# An antibody Fv against a Nif11 domain-containing protein

The starting design is an antibody Fv that the model cannot place with confidence on its target, a Nif11 domain-containing protein from Cyanophyceae. All structures and changes in binding here come from computation, not measurement.

Target: MNKQKLLDRAREFGGEARANYRADVITKADRDDLVSAAGLSDWGDFPEDLRRELIAAFAEGYRSESKHYI

Starting design: VH: QVQLVQSGGGLVKPGGSLRLSCAASGFSYTIYSDSWIRQAPGKGLEWVSDINNDNGKSEYADFVKGRLTISRDNVKNSMYLHMNSLRVEDTAVYYCARYVNGFIVWGQGTLVTVSA VL: EIVMTQSPGTLSLSPGETATLSCRASQMDGPYYLAWYQQRRGQAPRLLIYGASRRATDTPDRFRGSGSGTDFILTISRLEPEDFAVYYCQYRPRGILTFGQGTKLEIK

H: and L: mark the binder's heavy and light chains, and target residues have no prefix. Numbering runs sequentially along each chain. Each variant is made from the running best and compared with it.

## The CDR1 loops and CDR-H3

The H:Y32Q + L:Y33P change is predicted to hurt binding. It removes an aromatic ring from both CDR-H1 and CDR-L1. Neither design has a reliable pose, so contacts cannot explain the result, and the start remains the running best.

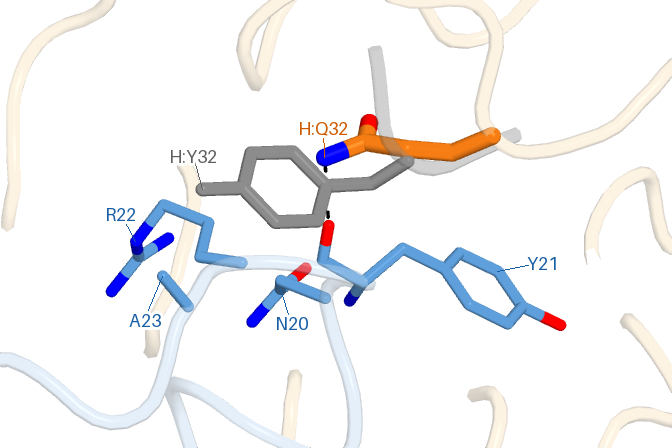
H:Y32Q with target N20, Y21, R22 and A23, showing the old side chain in gray, the new in orange and target residues in blue. The close-ups each come from a single predicted structure, whose polar contacts are dashed; the text follows the consensus of the predictions, so the two can differ.

Predicted annotation for H:I31L + H:S33L + H:Y99R: affinity-enhancing. A defined pose emerges. In CDR-H1, H:L31 rests against target R18 and Y21, and H:L33 against Y21. In CDR-H3, H:R99 touches N20 and Y21 and hydrogen-bonds to N20. Enclosing the Y21 ring plausibly drives the gain, though no substitution is tested alone. All three carry forward.

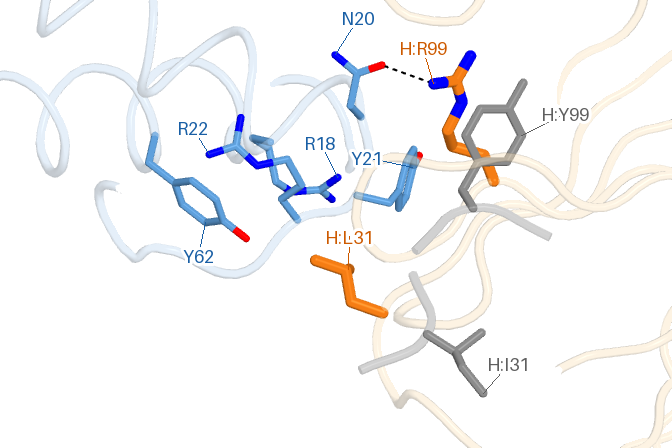
H:Y99R and H:I31L with target R18, N20 and Y21.

## The heavy-chain loops and CDR-L3

Given H:D54S + L:R94N, the model expects diminished binding. In the running best, H:D54 of CDR-H2 forms a salt bridge with R18, while L:R94 of CDR-L3 forms one with E65 and hydrogen-bonds to H68. Neutral replacements cannot keep these charge pairs, and the pose becomes uncertain.

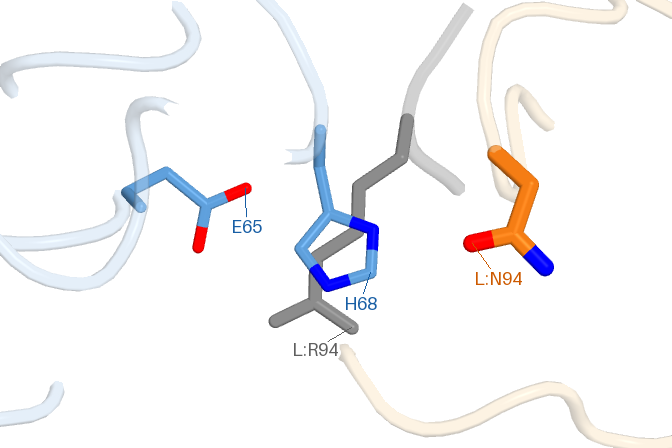
L:R94N with target E65 and H68.

The modelled interaction between the target and the H:Y32N + H:L33P variant suffers greatly, leaving no dependable pose. H:Y32 only grazes Y21, but H:L33 packs against it. Proline may disturb both that packing and the CDR-H1 backbone.

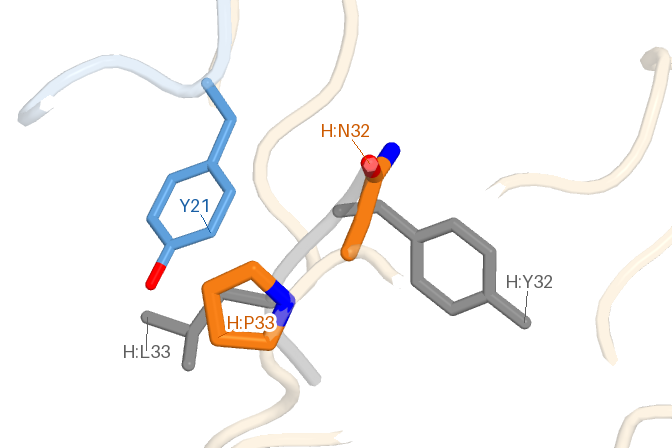
H:L33P and H:Y32N laid onto the earlier pose beside target Y21.

The H:L33I + H:G102A change is expected to hurt binding, and its placement is unclear. Isoleucine branches closer to the backbone than leucine and may fit Y21 less well. H:G102 shares a backbone hydrogen bond with N20, which an added methyl group could strain.

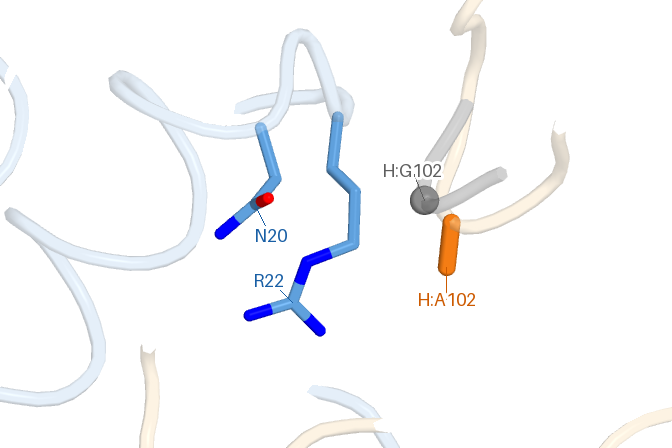
H:G102A with target N20 and R22.

Computed annotation for H:I31 restored (H:L31I) + L:R92G + L:R94G: affinity-reducing. The variant gives up the leucine against R18 and Y21, the light touch of L:R92 on A19 and Y21, and the arginine reaching E65 and H68. The glycines may also loosen CDR-L3, but there is no trustworthy pose to check.

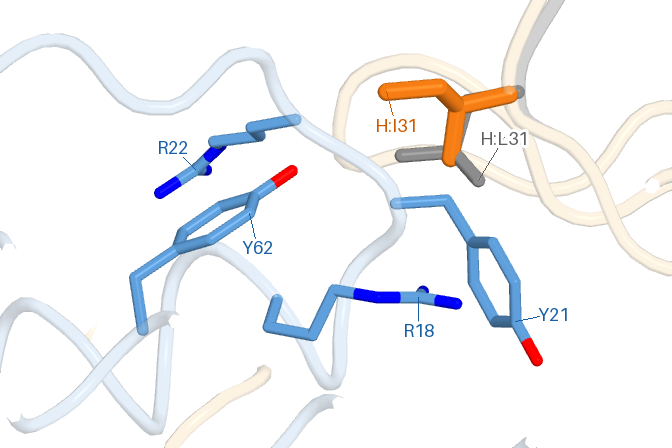
H:L31I with target R18, Y21, R22 and Y62.

Given H:N52W + L:R94N, the model expects greatly diminished binding and cannot settle on a pose. H:N52 in CDR-H2 hydrogen-bonds to Y21, where tryptophan may be too bulky. The arginine paired with E65 goes at the same time.

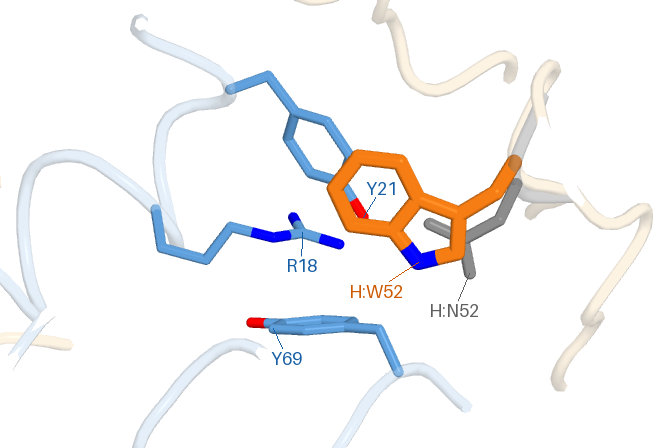
H:N52W laid onto the earlier pose with target R18, Y21 and Y69.

The predicted interaction with the H:V100Y + L:R94G variant is essentially unaffected. H:Y100 in CDR-H3 skims N20 and Y21, as valine does. L:G94 loses the contacts with E65 and H68, suggesting that the arginine is dispensable in this setting. Nearby, L:Y33 gains packing against G15 and E16 as L:Y32 leaves E16. The running best is unchanged.

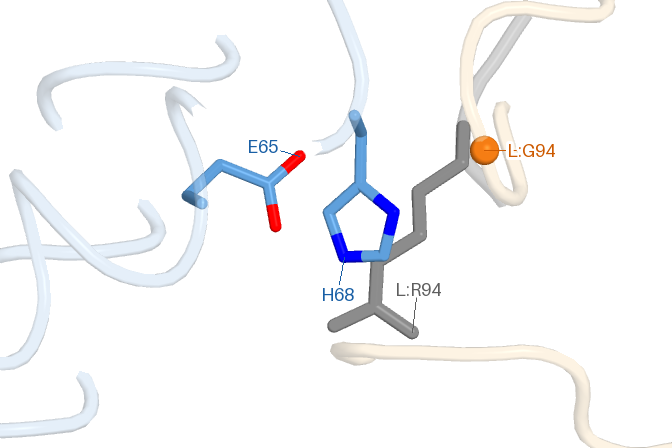
L:R94G with target E65 and H68.

## CDR-H3 and its neighbouring loops

The H:D54G + H:G102S + L:R54H change is predicted to hurt binding severely. In CDR-L2, L:R54 lies against F13 and forms salt bridges with E16 and D30, which a shorter, mostly neutral histidine is unlikely to keep. The acid facing R18 and the glycine bonded to N20 also go, and the pose is unresolved.

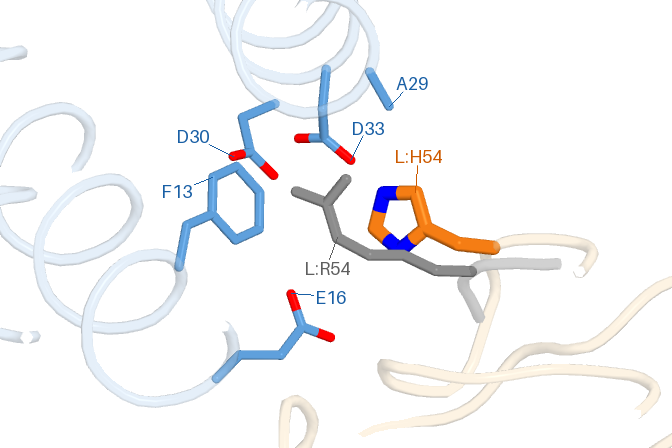
L:R54H laid onto the earlier pose with target F13, E16 and D30.

Predicted annotation for H:V100Y + L:R94P: strongly affinity-enhancing. L:P94 trades the arginine's polar bonds for packing against H68 and Y69, while H:Y100 merely brushes Y21. Only proline distinguishes this variant from H:V100Y + L:R94G, so it accounts for the advantage over that design. Its ring probably supplies a compact contact surface and stiffens the loop. Both substitutions carry forward.

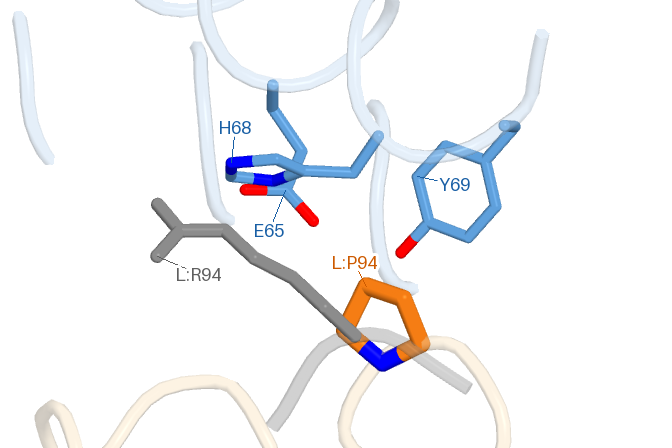
L:R94P with target E65, H68 and Y69.

Given H:L31I + L:R92G + L:P94G, the model expects far weaker binding, with no clear pose. In the running best, L:R92 now hydrogen-bonds to N20 and the A19 backbone. That side chain goes along with the proline against H68 and Y69 and the leucine against R18 and Y21, so the losses may add up.

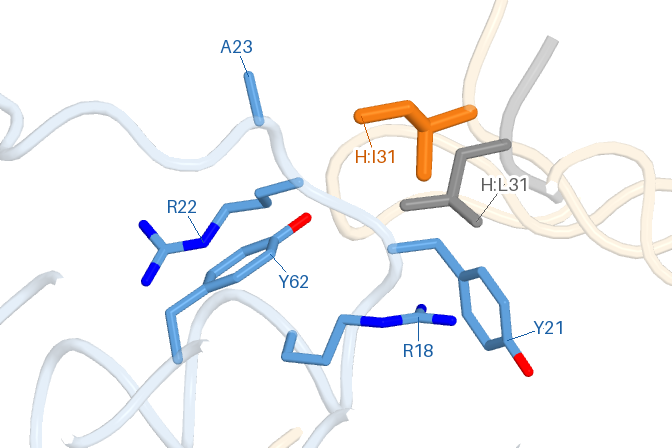
H:L31I with target R18, Y21, R22 and A23.

The computed interaction with the H:N101D + H:I104T + L:Y32F variant benefits. H:D101 keeps the backbone hydrogen bond to Y21, and H:T104, like the isoleucine, makes no lasting contact. L:F32 retains packing against G15, E16 and A19 and a backbone bond to N20, but loses the hydrogen bond to E65.

Elsewhere, H:R99 shifts its hydrogen bond from N20 to the A19 backbone, and the bonds from H:N52 to Y21 and L:R92 to A19 disappear. These contacts do not explain the gain. All three substitutions carry forward.

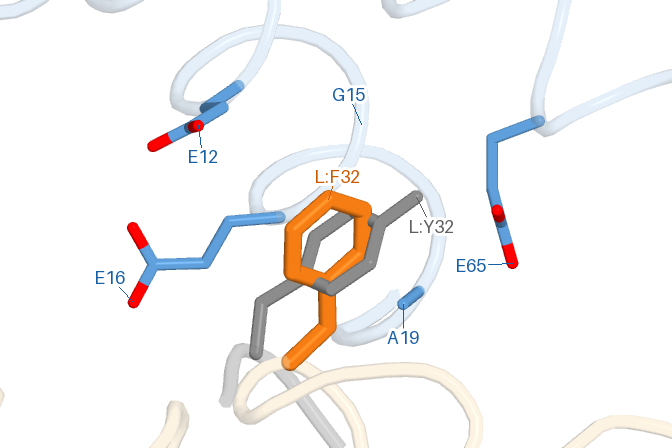
L:Y32F with target G15, E16, A19 and E65.

## The CDR2 loops and their surroundings

The H:D54G + H:Y100K + L:R54S change is expected to hurt binding sharply, and the pose becomes unreliable. H:D54 and H:Y100 have only glancing contacts at this stage, whereas L:R54 pairs with E16 and D30. Losing those salt bridges is a likely contributor, though it is not isolated.

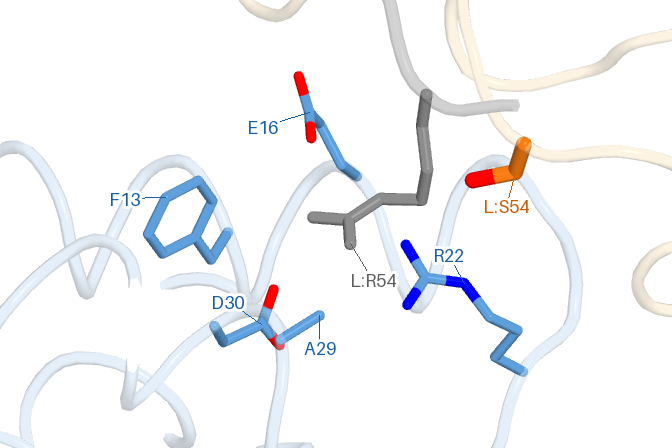
L:R54S with target E16, R22 and D30.

Modelled annotation for H:N52D + L:D29V: affinity-enhancing. Where asparagine only grazes Y21 and Y69, H:D52 packs against Y21 and hydrogen-bonds to it, perhaps because a carboxylate is a good acceptor for a tyrosine hydroxyl. Neither L:D29 nor L:V29 holds a target contact, although an indirect effect is possible. H:R99 returns from A19 to N20, L:R92 regains the A19 backbone, and H:L31 leaves R18. Both substitutions carry forward.

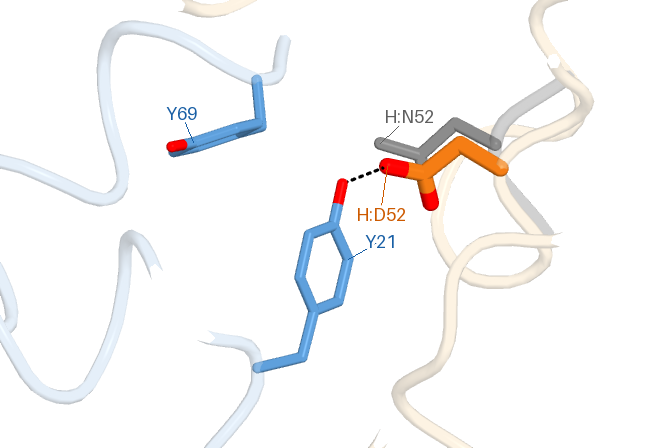
H:N52D with target Y21 and Y69.

## The light-chain face and CDR-H3

Given H:Y100G + L:F32T + L:Y50L, the model expects greatly diminished binding and finds no convincing placement. L:F32 covers E12, G15, E16 and A19 along a target helix, while framework residue L:Y50 lies against E16, N20 and R22. Smaller side chains probably cannot replace these broad rings. H:Y100 hardly meets Y21, but glycine there could loosen CDR-H3.

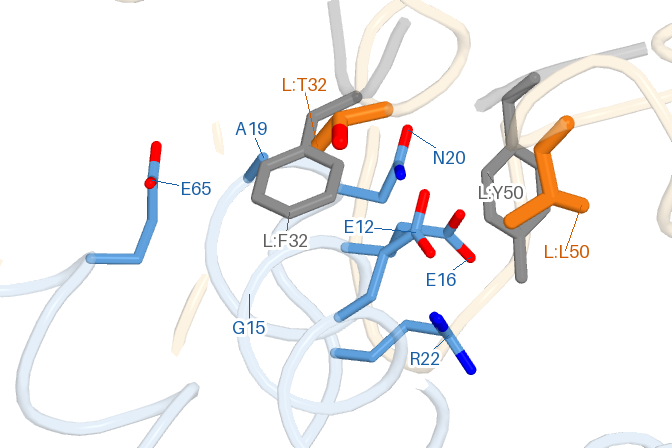
L:F32T and L:Y50L with target E12, G15, E16, A19, N20 and R22.

The predicted interaction with the H:Y100E + L:P31S + L:P94R variant suffers greatly. L:R94 restores the E65 salt bridge and H68 hydrogen bond and still touches H68 and Y69. H:E100 remains marginal at Y21, and L:S31, like the proline, has no steady contact. H:L31 regains R18 while H:D54 loses its salt bridge there. Contacts alone do not explain so large a drop, which may reflect the loss of two loop-stiffening prolines or the new charge in CDR-H3.

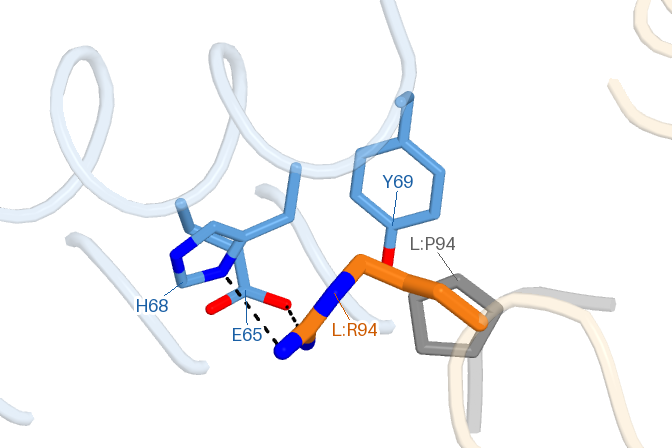
L:P94R with target E65, H68 and Y69.

## The whole interface

The overall best is the design reached with H:N52D + L:D29V. It has a confidently modelled interface and is predicted to bind far better than the start. In full, it carries H:I31L + H:S33L + H:N52D + H:Y99R + H:V100Y + H:N101D + H:I104T + L:D29V + L:Y32F + L:R94P.

Final design: VH: QVQLVQSGGGLVKPGGSLRLSCAASGFSYTLYLDSWIRQAPGKGLEWVSDIDNDNGKSEYADFVKGRLTISRDNVKNSMYLHMNSLRVEDTAVYYCARRYDGFTVWGQGTLVTVSA VL: EIVMTQSPGTLSLSPGETATLSCRASQMVGPFYLAWYQQRRGQAPRLLIYGASRRATDTPDRFRGSGSGTDFILTISRLEPEDFAVYYCQYRPPGILTFGQGTKLEIK

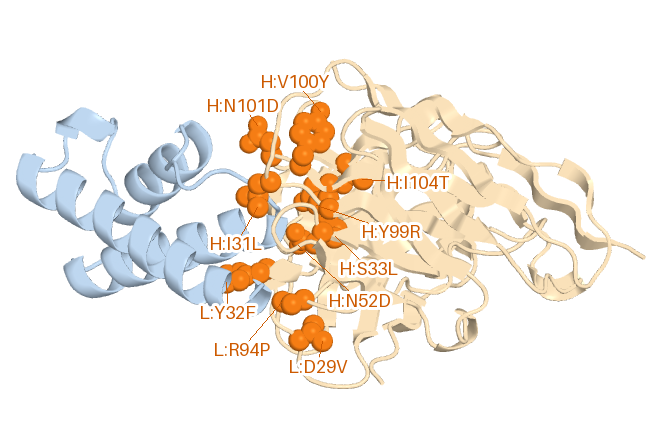
The final complex, with the target pale blue, the binder pale orange and side chains that differ from the start as orange spheres.

The predictions favor a binder built around target N20 and Y21. Leucines at H:31 and H:33, a small hydrogen-bond acceptor at H:52 and arginine at H:99 surround the tyrosine. The backbones of H:D101 and H:G102 bond to those of Y21 and N20, and L:R92 reaches the adjacent A19 backbone.

Around this center, they favor aromatic rings at L:32 and L:50 against the helix bearing E16, arginine at L:54 facing E16 and D30, and an acid at H:54 facing R18. At L:94, proline against H68 and Y69 appears more useful than a salt bridge to E65.

The predictions discourage bulk at H:52, proline or isoleucine in place of the CDR-H1 leucines, a side chain at H:102, glycine at L:92, and loss of the light-chain rings or L:R54. Because every variant combines substitutions, these preferences at individual positions remain inferences.